Nanobody design against Klebsiella pneumoniae FeaR, one trial at a time

An arginine stood out at this site on the transcriptional activator FeaR from Klebsiella pneumoniae. The starting nanobody met it with an acid, a hydroxyl and an aromatic ring, and also held an arginine of its own close by. All structures and outcomes described here were predicted by computer and judged at the interface, with nothing measured.

The target sequence, which may be just one domain of the protein: MRPVLHQRDPAPSRREKQFQKIIALIDASIQSEHLRPEWLASETGMSVRSLYRLFADQGLVVAQYIKNRRLDLCAQALQNVHDDEKLAGIGYRWGFSDHSHFSTAFKQRFGVTPGEYRKRCR

The starting nanobody: EVQLVESGGGLVQPGGSLRLSCAASGFFFRFFDMSWVRQAPGKGLEWIGRIFSGGATAYNPSLQSLVTISRDNSKNTLYLQMNSLRAEDTATYYCARNRFGTDAFDYWGQGTTVTVSS

Modelled complex:
């Protein structure tokens, strides 16, 4: 028996619904190199400060969330044995404008370069 | 409030297999990287591996052949599959949430104990 649950979770608050709408917009826009916190705030009609606070309430940092989401998608592409796209192309596909920045960020998150990662998966 | 609750520990014979679970609540599980860590009696903490929010994994090289980490975001649950268990795998096993954007841990579970004994 779980003493904390009554029957079901309450309906999402207006801030939770707003957060989920912003997550959906990020996902829909993830390949665009123009997806940045400032653009996202503008598109959703809020201040950049409010956007950062909304993510901070969930333990997240919006700029880092966008970067991590892109890197995770790059990692999925690198695991796909049928995808022989060049490393630079994978970074560009998922919104990185610079291969050097992509490789550095990828290594920072996963501990290995994109090339090392792909070799390990093949 | 963030909560992590491990389960599935117990007594298992050498050569056996066991799957541990970690039930997560109080945060959006799907956005966080998660880790498993263990502590054998009288020893320090040993990192087992990490599963990233996107599903990629990284393992302690010394344990890589013995363990598989997975997650089910629809159930807010983290898993650790262990195979070919030996006496030295006797430990308390903890799930931990990686602090967003880092290798550090900001929340831990209470642990579940695995004993490998004949």
């Amino acid at each position: 028996m779980r003493p904390v649950l009554h029957q079901r979770d309450p309906a999402p608050s207006r801030r939770e619904k707003q957060f989920q709408k912003i997550i959906a917009l990020i996902d829909a826009s993830i390949q665009s190199e123009h997806l940045r916190p400032e653009w996202l705030a503008s598109e959703t009609g809020m201040s950049v400060r409010s956007l950062y606070r909304l993510f901070a309430d969930q333990g997240l940092v919006v700029a880092q969330y966008i970067k991590n989401r892109r890197l995770d998608l790059c990692a999925q592409a690198l695991q796909n044995v049928h995808d022989d796209e060049k490393l630079a192309g994978i970074g560009y596909r998922w919104g990185f404008s610079d291969h050097s920045h992509f490789s550095t960020a990828f290594k920072q998150r996963f501990g290995v370069t994109p090339g090392e990662y792909r070799k390990r998966c093949r | 409030e963030v909560q992590l609750v491990e389960s599935g520990g117990g007594l298992v014979q050498p050569g056996g297999s066991l799957r541990l679970s970690c039930a997560a609540s109080g945060f959006f599980f799907r956005f966080f990287d998660m880790s498993w860590v263990r502590q054998a009696p009288g020893k320090g903490l040993e990192w087992i591996g990490r599963i990233f929010s996107g599903g990629a994994t990284a393992y302690n090289p010394s344990l890589q052949s013995l363990v598989t980490i997975s997650r089910d975001n629809s159930k807010n649950t983290l898993y650790l599959q262990m195979n070919s268990l030996r006496a030295e795998d006797t430990a308390t096993y903890y799930c931990a949430r990686n602090r967003f954007g880092t290798d550090a841990f900001d929340y831990w579970g209470q642990g579940t104990t695995v004993t490998v004994s004949s």

Numbering is sequential along each chain and follows no antibody scheme. That target arginine was Arg109, which formed a salt bridge with the binder's Asp33 and lay near its Arg50. The binder's CDR2 covered this region and the target's Asp72, while CDR1 and CDR3 laid phenylalanines across the target's Phe19, Ile23, Leu60 and Tyr65. Each trial was built on, and compared with, the best design so far, called the reference.

Trial 1 made two changes in CDR1, Phe28→Tyr and Arg30→Gln. Phe28 had rested on the target's Phe19 and Gln58, while Arg30 only grazed its Ile23. The result was a better predicted binder and became the reference. Tyr28 kept the same partners, and Gln30 had no lasting contact. A more polar ring may have suited the spot beside Gln58, or shedding a little-used charge may have helped, but the two changes could not be separated.

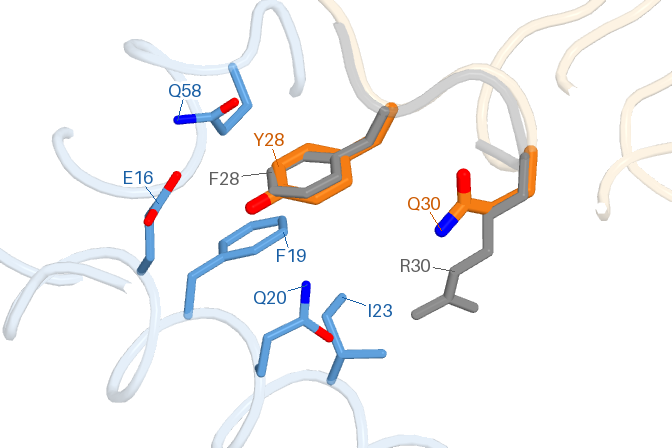
Phe28→Tyr and Arg30→Gln, with old side chains in gray, new ones in orange, and target residues including Phe19, Ile23 and Gln58 in blue. Dashes in these pictures mark polar contacts in a single prediction; a bond that most other predictions lack is treated as absent in the text.

Trial 2 combined Phe52→Tyr in CDR2 with Phe100→Trp in CDR3. Phe52 had lain against the target's Arg109 and Phe110, and Phe100 against its Leu60, Val61, Gln64 and Tyr65, where a loop meets a helix. The predicted loss was large. The nanobody could no longer be placed with confidence, so there were no new contacts to read. Both side chains grew, which made crowding at either position a possible cause.

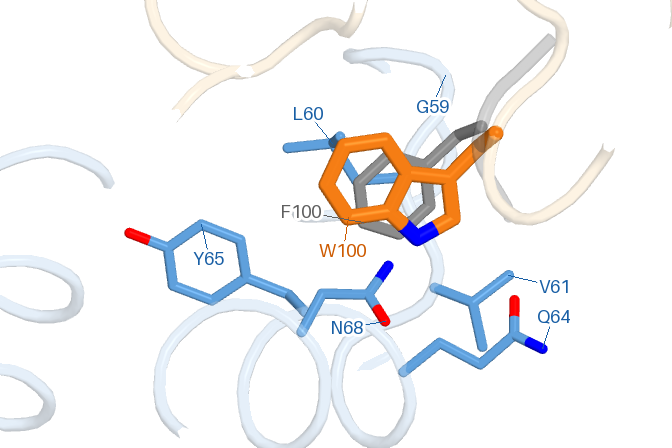
Phe100→Trp, shown with the target's Leu60, Val61, Gln64 and Tyr65.

In trial 3, Gly54→Asn in CDR2 accompanied Phe100→Lys. The glycine backbone had hydrogen-bonded to the target's Asp72 and Gln76, and Phe100 had covered the patch around Leu60. This was a far poorer predicted binder, again without a reliable pose. A charged lysine would be expected to fit that greasy patch badly, and asparagine might have disturbed the backbone shape that glycine allowed.

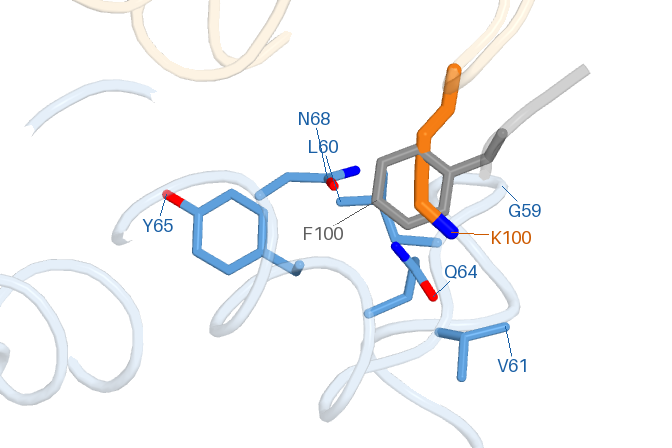
Phe100→Lys beside the target's Leu60, Val61, Gln64 and Tyr65.

Trial 4 tried Phe52→Met alone, replacing the ring that met the target's Arg109 and Phe110. Predicted binding was essentially unchanged, and the reference stayed. The nanobody sat differently, however, with Met52 against the target's Leu73. The tie therefore did not show that methionine could do the ring's job in the original arrangement.

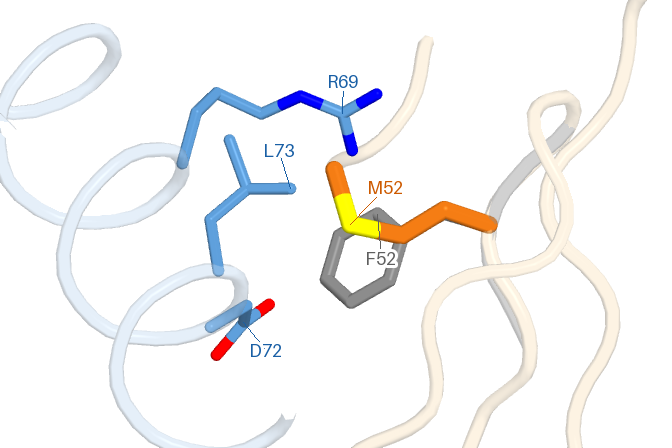
Phe52→Met, with the old binder laid onto the new pose, near the target's Arg69, Asp72 and Leu73.

Trial 5 paired Tyr28→Asn with Phe100→Val, taking one ring off the target's Phe19 and Gln58 and another off the Leu60 patch. A predicted loss followed. Asn28 hydrogen-bonded to Gln58, while Val100 still reached the target's Leu60 and Gln64 but not Val61 or Tyr65. Reduced hydrophobic coverage at either position could have been responsible.

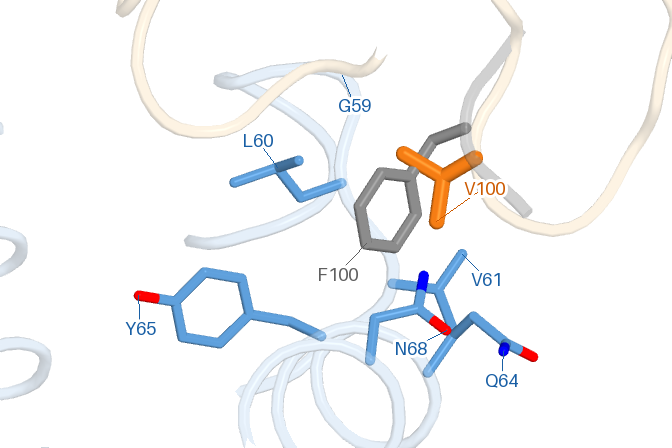
Phe100→Val among the target's Leu60, Val61, Gln64 and Tyr65.

Trial 6 made Tyr28→Asn by itself, again removing the ring from the target's Phe19 and Gln58. The prediction came out about level, so the reference kept its tyrosine. Asn28 formed the same hydrogen bond to Gln58, which may have made up for the lost packing. This pointed to valine at position 100 as the source of the loss in trial 5.

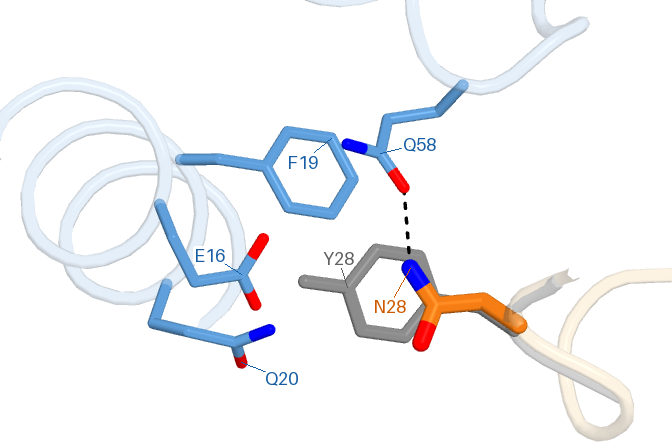
Tyr28→Asn near the target's Phe19 and Gln58.

Trial 7 brought together Phe32→Gly in CDR1 and Phe100→Tyr. Phe32 had leaned on the target's loop residues Gly59 and Leu60, sharing the leucine with Phe100. The pair gave a much poorer predicted binder. Gly32 made no consistent contact, whereas Tyr100 stayed on the target's Leu60, Gln64 and Tyr65. Glycine removes a whole side chain and can loosen a loop, so it was the likelier cause, though this trial alone could not establish that.

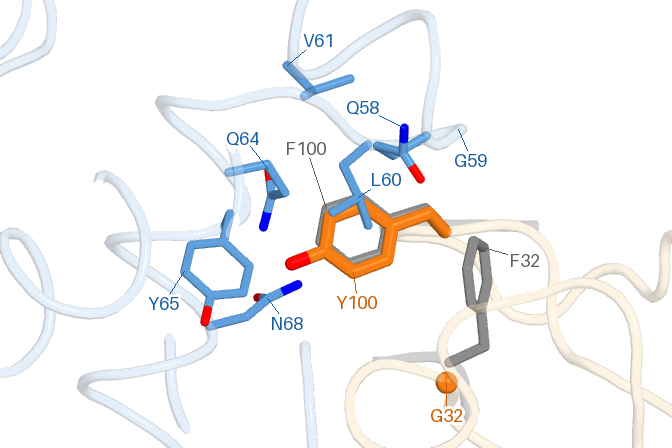
Phe100→Tyr and Phe32→Gly around the target's Gly59, Leu60, Gln64 and Tyr65.

The change in trial 8 was Ser53→Asp in CDR2, where the serine had hydrogen-bonded to both Asp72 and Arg109 of the target. It produced a large predicted loss, and no trustworthy pose emerged. An acid can look attractive next to an arginine, but this one would also have sat beside Asp72. Repulsion, perhaps with added bulk in a tight space, was a reasonable explanation.

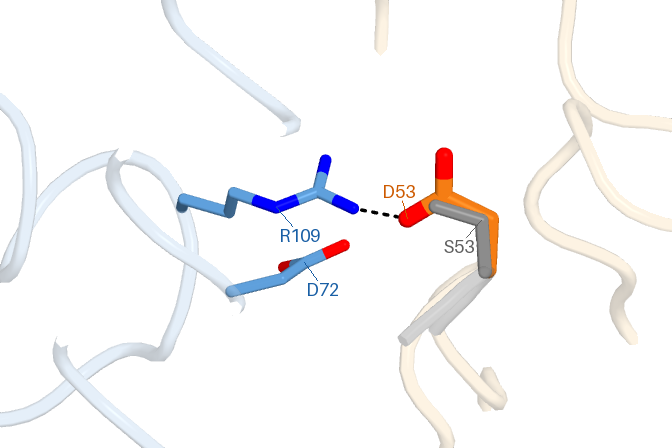
Ser53→Asp with the target's Asp72 and Arg109.

Trial 9 made Phe100→Tyr on its own, at the ring that touched the target's Leu60, Val61, Gln64 and Tyr65. This was a predicted gain, and Tyr100 joined Tyr28 and Gln30 in the reference. The tyrosine preserved that packing and added a hydrogen bond to the target's Asn68, the probable source of the benefit. With Tyr100 favorable alone, the loss in trial 7 could be traced to removing Phe32.

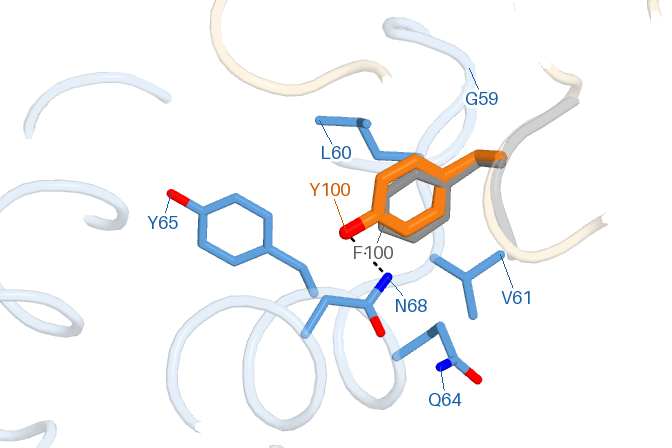
Phe100→Tyr with the target's Leu60, Val61, Gln64, Tyr65 and Asn68.

Trial 10 introduced Tyr28→Arg and Ser53→Phe. The tyrosine had lain on the target's Phe19 and Gln58, and the serine had bridged its Asp72 and Arg109. The design was a far poorer predicted binder. Arg28 kept the old partners while gaining a hydrogen bond to Gln58 and a salt bridge to the target's Glu16. Phe53 settled against the target's Tyr65, Asn68 and Arg69. Meanwhile the binder's Tyr100 lost its bond to Asn68, and its Ala56 came away from the target's Phe110. The bulky ring at 53 probably disturbed its surroundings, although neither change was tested alone.

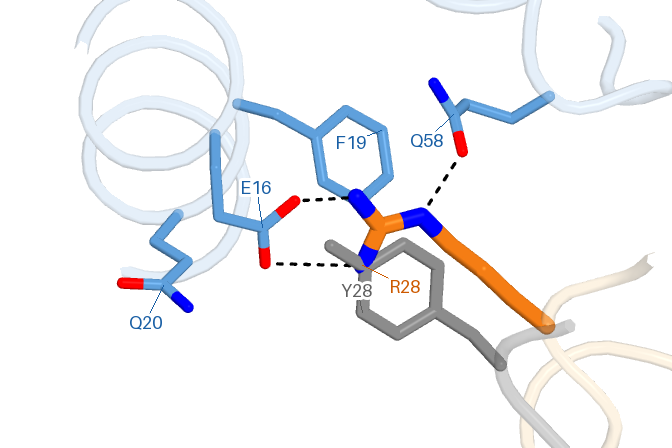
Tyr28→Arg beside the target's Glu16, Phe19 and Gln58.

In trial 11, Tyr28→Ala cut the side chain on the target's Phe19 and Gln58 down to a methyl group. That was a predicted loss. Ala28 only brushed Gln58. Unlike asparagine, it offered no side-chain hydrogen bond in exchange for the ring, which may explain why one small residue was tolerated and the other was not.

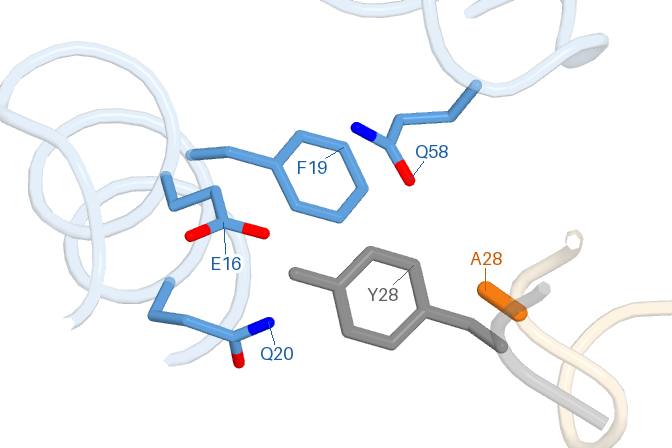
Tyr28→Ala, shown with the target's Phe19 and Gln58.

Trial 12 coupled Tyr28→Leu with Phe52→Glu, replacing the rings that met the target's Phe19 and Gln58 and its Arg109 and Phe110, respectively. A large predicted loss resulted, with the binder's placement left uncertain. Glutamate might in principle have paired with Arg109, but the binder's Asp33 already did so, and a carboxylate is a poor cover for Phe110. The leucine's share of the loss was unknown.

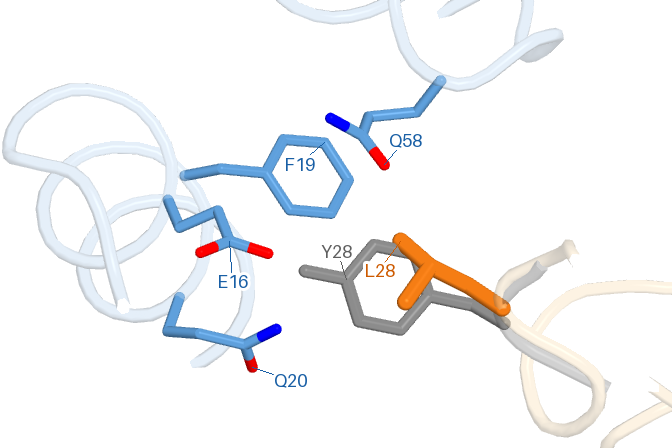
Tyr28→Leu near the target's Glu16, Phe19, Gln20 and Gln58.

Trial 13 made Ala104→Glu, at a CDR3 position with no regular target contact. It was neither a better nor a poorer predicted binder to any clear degree, and the change was not kept. Glu104 also found no partner on the target, so the added charge presumably had little to act on.

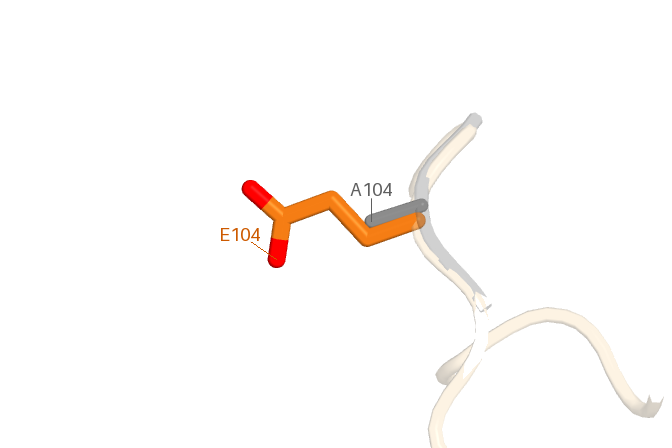
Ala104→Glu, with no target residue close enough to be drawn.

Trial 14 combined Tyr28→Thr with Tyr100→Phe. Tyr28 had contacted the target's Phe19 and Gln58, while Tyr100 had covered the Leu60 patch and bonded to Asn68. The predicted loss was a large one. Thr28 hydrogen-bonded to Gln58 but left Phe19, and Phe100 kept the packing without the bond to Asn68. Undoing trial 9 likely explained part of the drop, and threonine may have added to it.

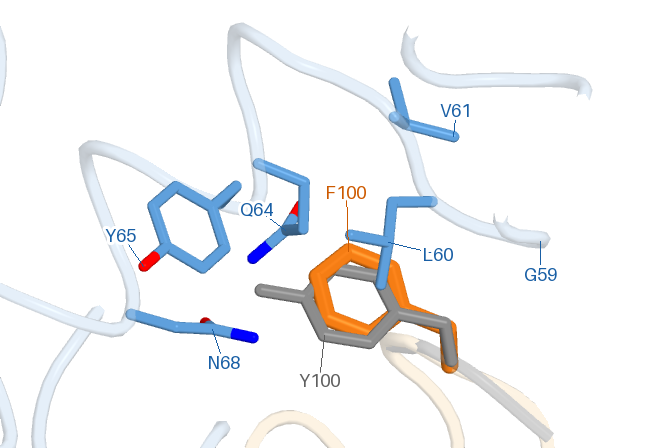
Tyr100→Phe beside the target's Leu60, Gln64, Tyr65 and Asn68.

Trial 15 tested Tyr100→Val alone, at the residue spanning the target's Leu60, Val61, Gln64, Tyr65 and Asn68. It yielded a poorer predicted binder. Val100 retained only Leu60 and Gln64. As in trial 5, a short branched side chain seemed unable to reach across the patch, hydrophobic though it was.

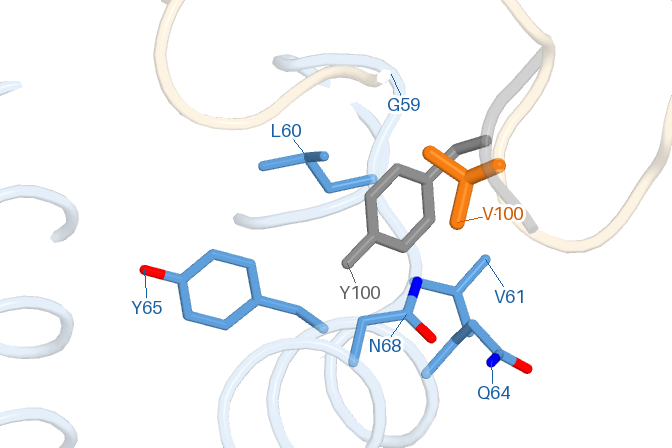
Tyr100→Val with the target's Leu60, Val61, Gln64, Tyr65 and Asn68.

Trial 16 made Ser53→Ala along with Asn98→Ile in CDR3. The serine had hydrogen-bonded to the target's Asp72 and Arg109, and Asn98 had no stable contact with the target. The pair delivered a predicted gain, and both changes entered the reference. Ala53 only skimmed the serine's former partners, and Ile98 made no lasting contact, so the contacts did not explain the result. Alanine may have fitted the narrow space well, or isoleucine may have steadied CDR3. The serine's hydrogen bonds were at least dispensable in this combination.

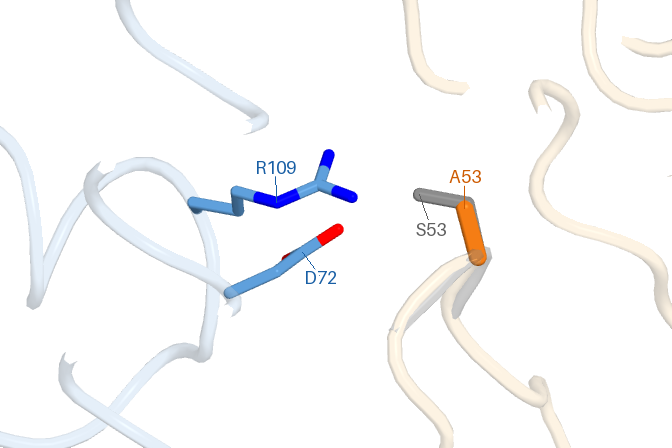
Ser53→Ala next to the target's Asp72 and Arg109.

Trial 17 changed CDR1 with Phe27→Val and Phe31→Asp. Phe27 had no persistent target contact, whereas Phe31 sat among the target's Phe19, Ile23, Leu60 and Tyr65. This was a much poorer predicted binder. Val27 remained uninvolved, and Asp31 held on to Tyr65 alone, through packing and a hydrogen bond. Trading a ring for a charge in that hydrophobic cluster was the likely cause, though an effect of Val27 on loop shape could not be excluded.

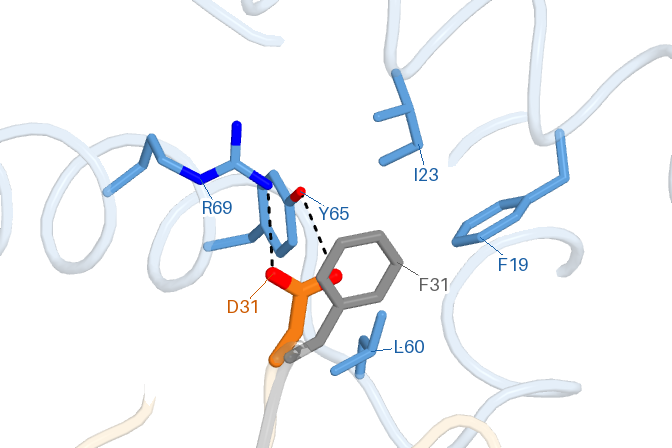
Phe31→Asp among the target's Phe19, Ile23, Leu60 and Tyr65.

Trial 18 made Ala53→Tyr, where the alanine had lightly touched the target's Asp72 and Arg109. The outcome was a large predicted loss. Tyr53 lay against both and hydrogen-bonded to Asp72, but the pose shifted. The binder's Tyr28 gained a hydrogen bond to the target's Gln20, and its Phe52 reached the target's Gly111. Its Arg50 also moved away from Arg109. However, its Phe31 left the target's Ile23, and its Gly54 backbone lost the bond to Asp72. The big ring apparently won new contacts by displacing more useful ones.

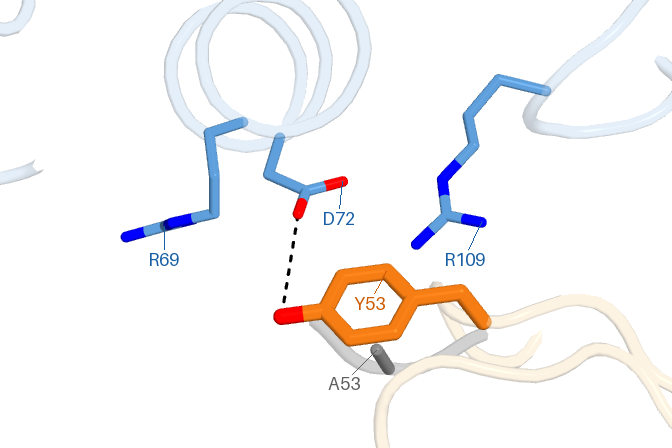
Ala53→Tyr with the target's Arg69, Asp72 and Arg109.

The best design overall came from trial 16 and was a far better predicted binder than the start, with a confidently modelled interface. It carried Phe28→Tyr, Arg30→Gln, Ser53→Ala, Asn98→Ile and Phe100→Tyr.

Its sequence: EVQLVESGGGLVQPGGSLRLSCAASGFYFQFFDMSWVRQAPGKGLEWIGRIFAGGATAYNPSLQSLVTISRDNSKNTLYLQMNSLRAEDTATYYCARIRYGTDAFDYWGQGTTVTVSS

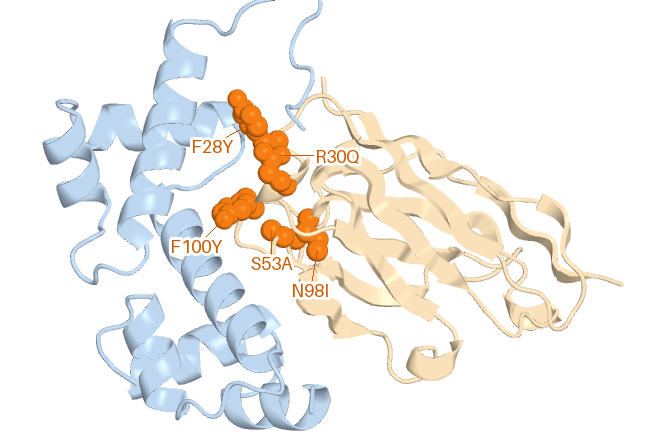
The whole final complex, with the target in pale blue, the binder in pale orange and the side chains that differ from the start as orange spheres.

Against this target, the predictions favored aromatic side chains over the hydrophobic surface: the binder's Phe31 on the target's Phe19, Ile23, Leu60 and Tyr65, and its Phe32 on Gly59 and Leu60. Binder position 100 did best with tyrosine, which covered the target's Leu60, Gln64 and Tyr65 while bonding to Asn68. Valine was poorer there, and tryptophan and lysine appeared only in pairs that fared badly. Binder position 28 was more forgiving. Tyrosine ended up against the target's Pro3, Phe19 and Gln58, and asparagine had roughly matched it, though alanine fell short.

Around the target's Arg109, the favored design kept the binder's Asp33 salt bridge and its Phe52 ring. Its Gly54 backbone bonded to the target's Asp72 and Gln76, and its Ala56 rested on the target's Phe110 and Tyr117. Binder position 53 called for a small, uncharged residue, either serine or the alanine that arrived with Ile98. The predictions argued against an acid or a ring at 53, against stripping the rings from 31, 32 or 100, and against trusting a new hydrogen bond or salt bridge without checking what the rest of the interface had given up.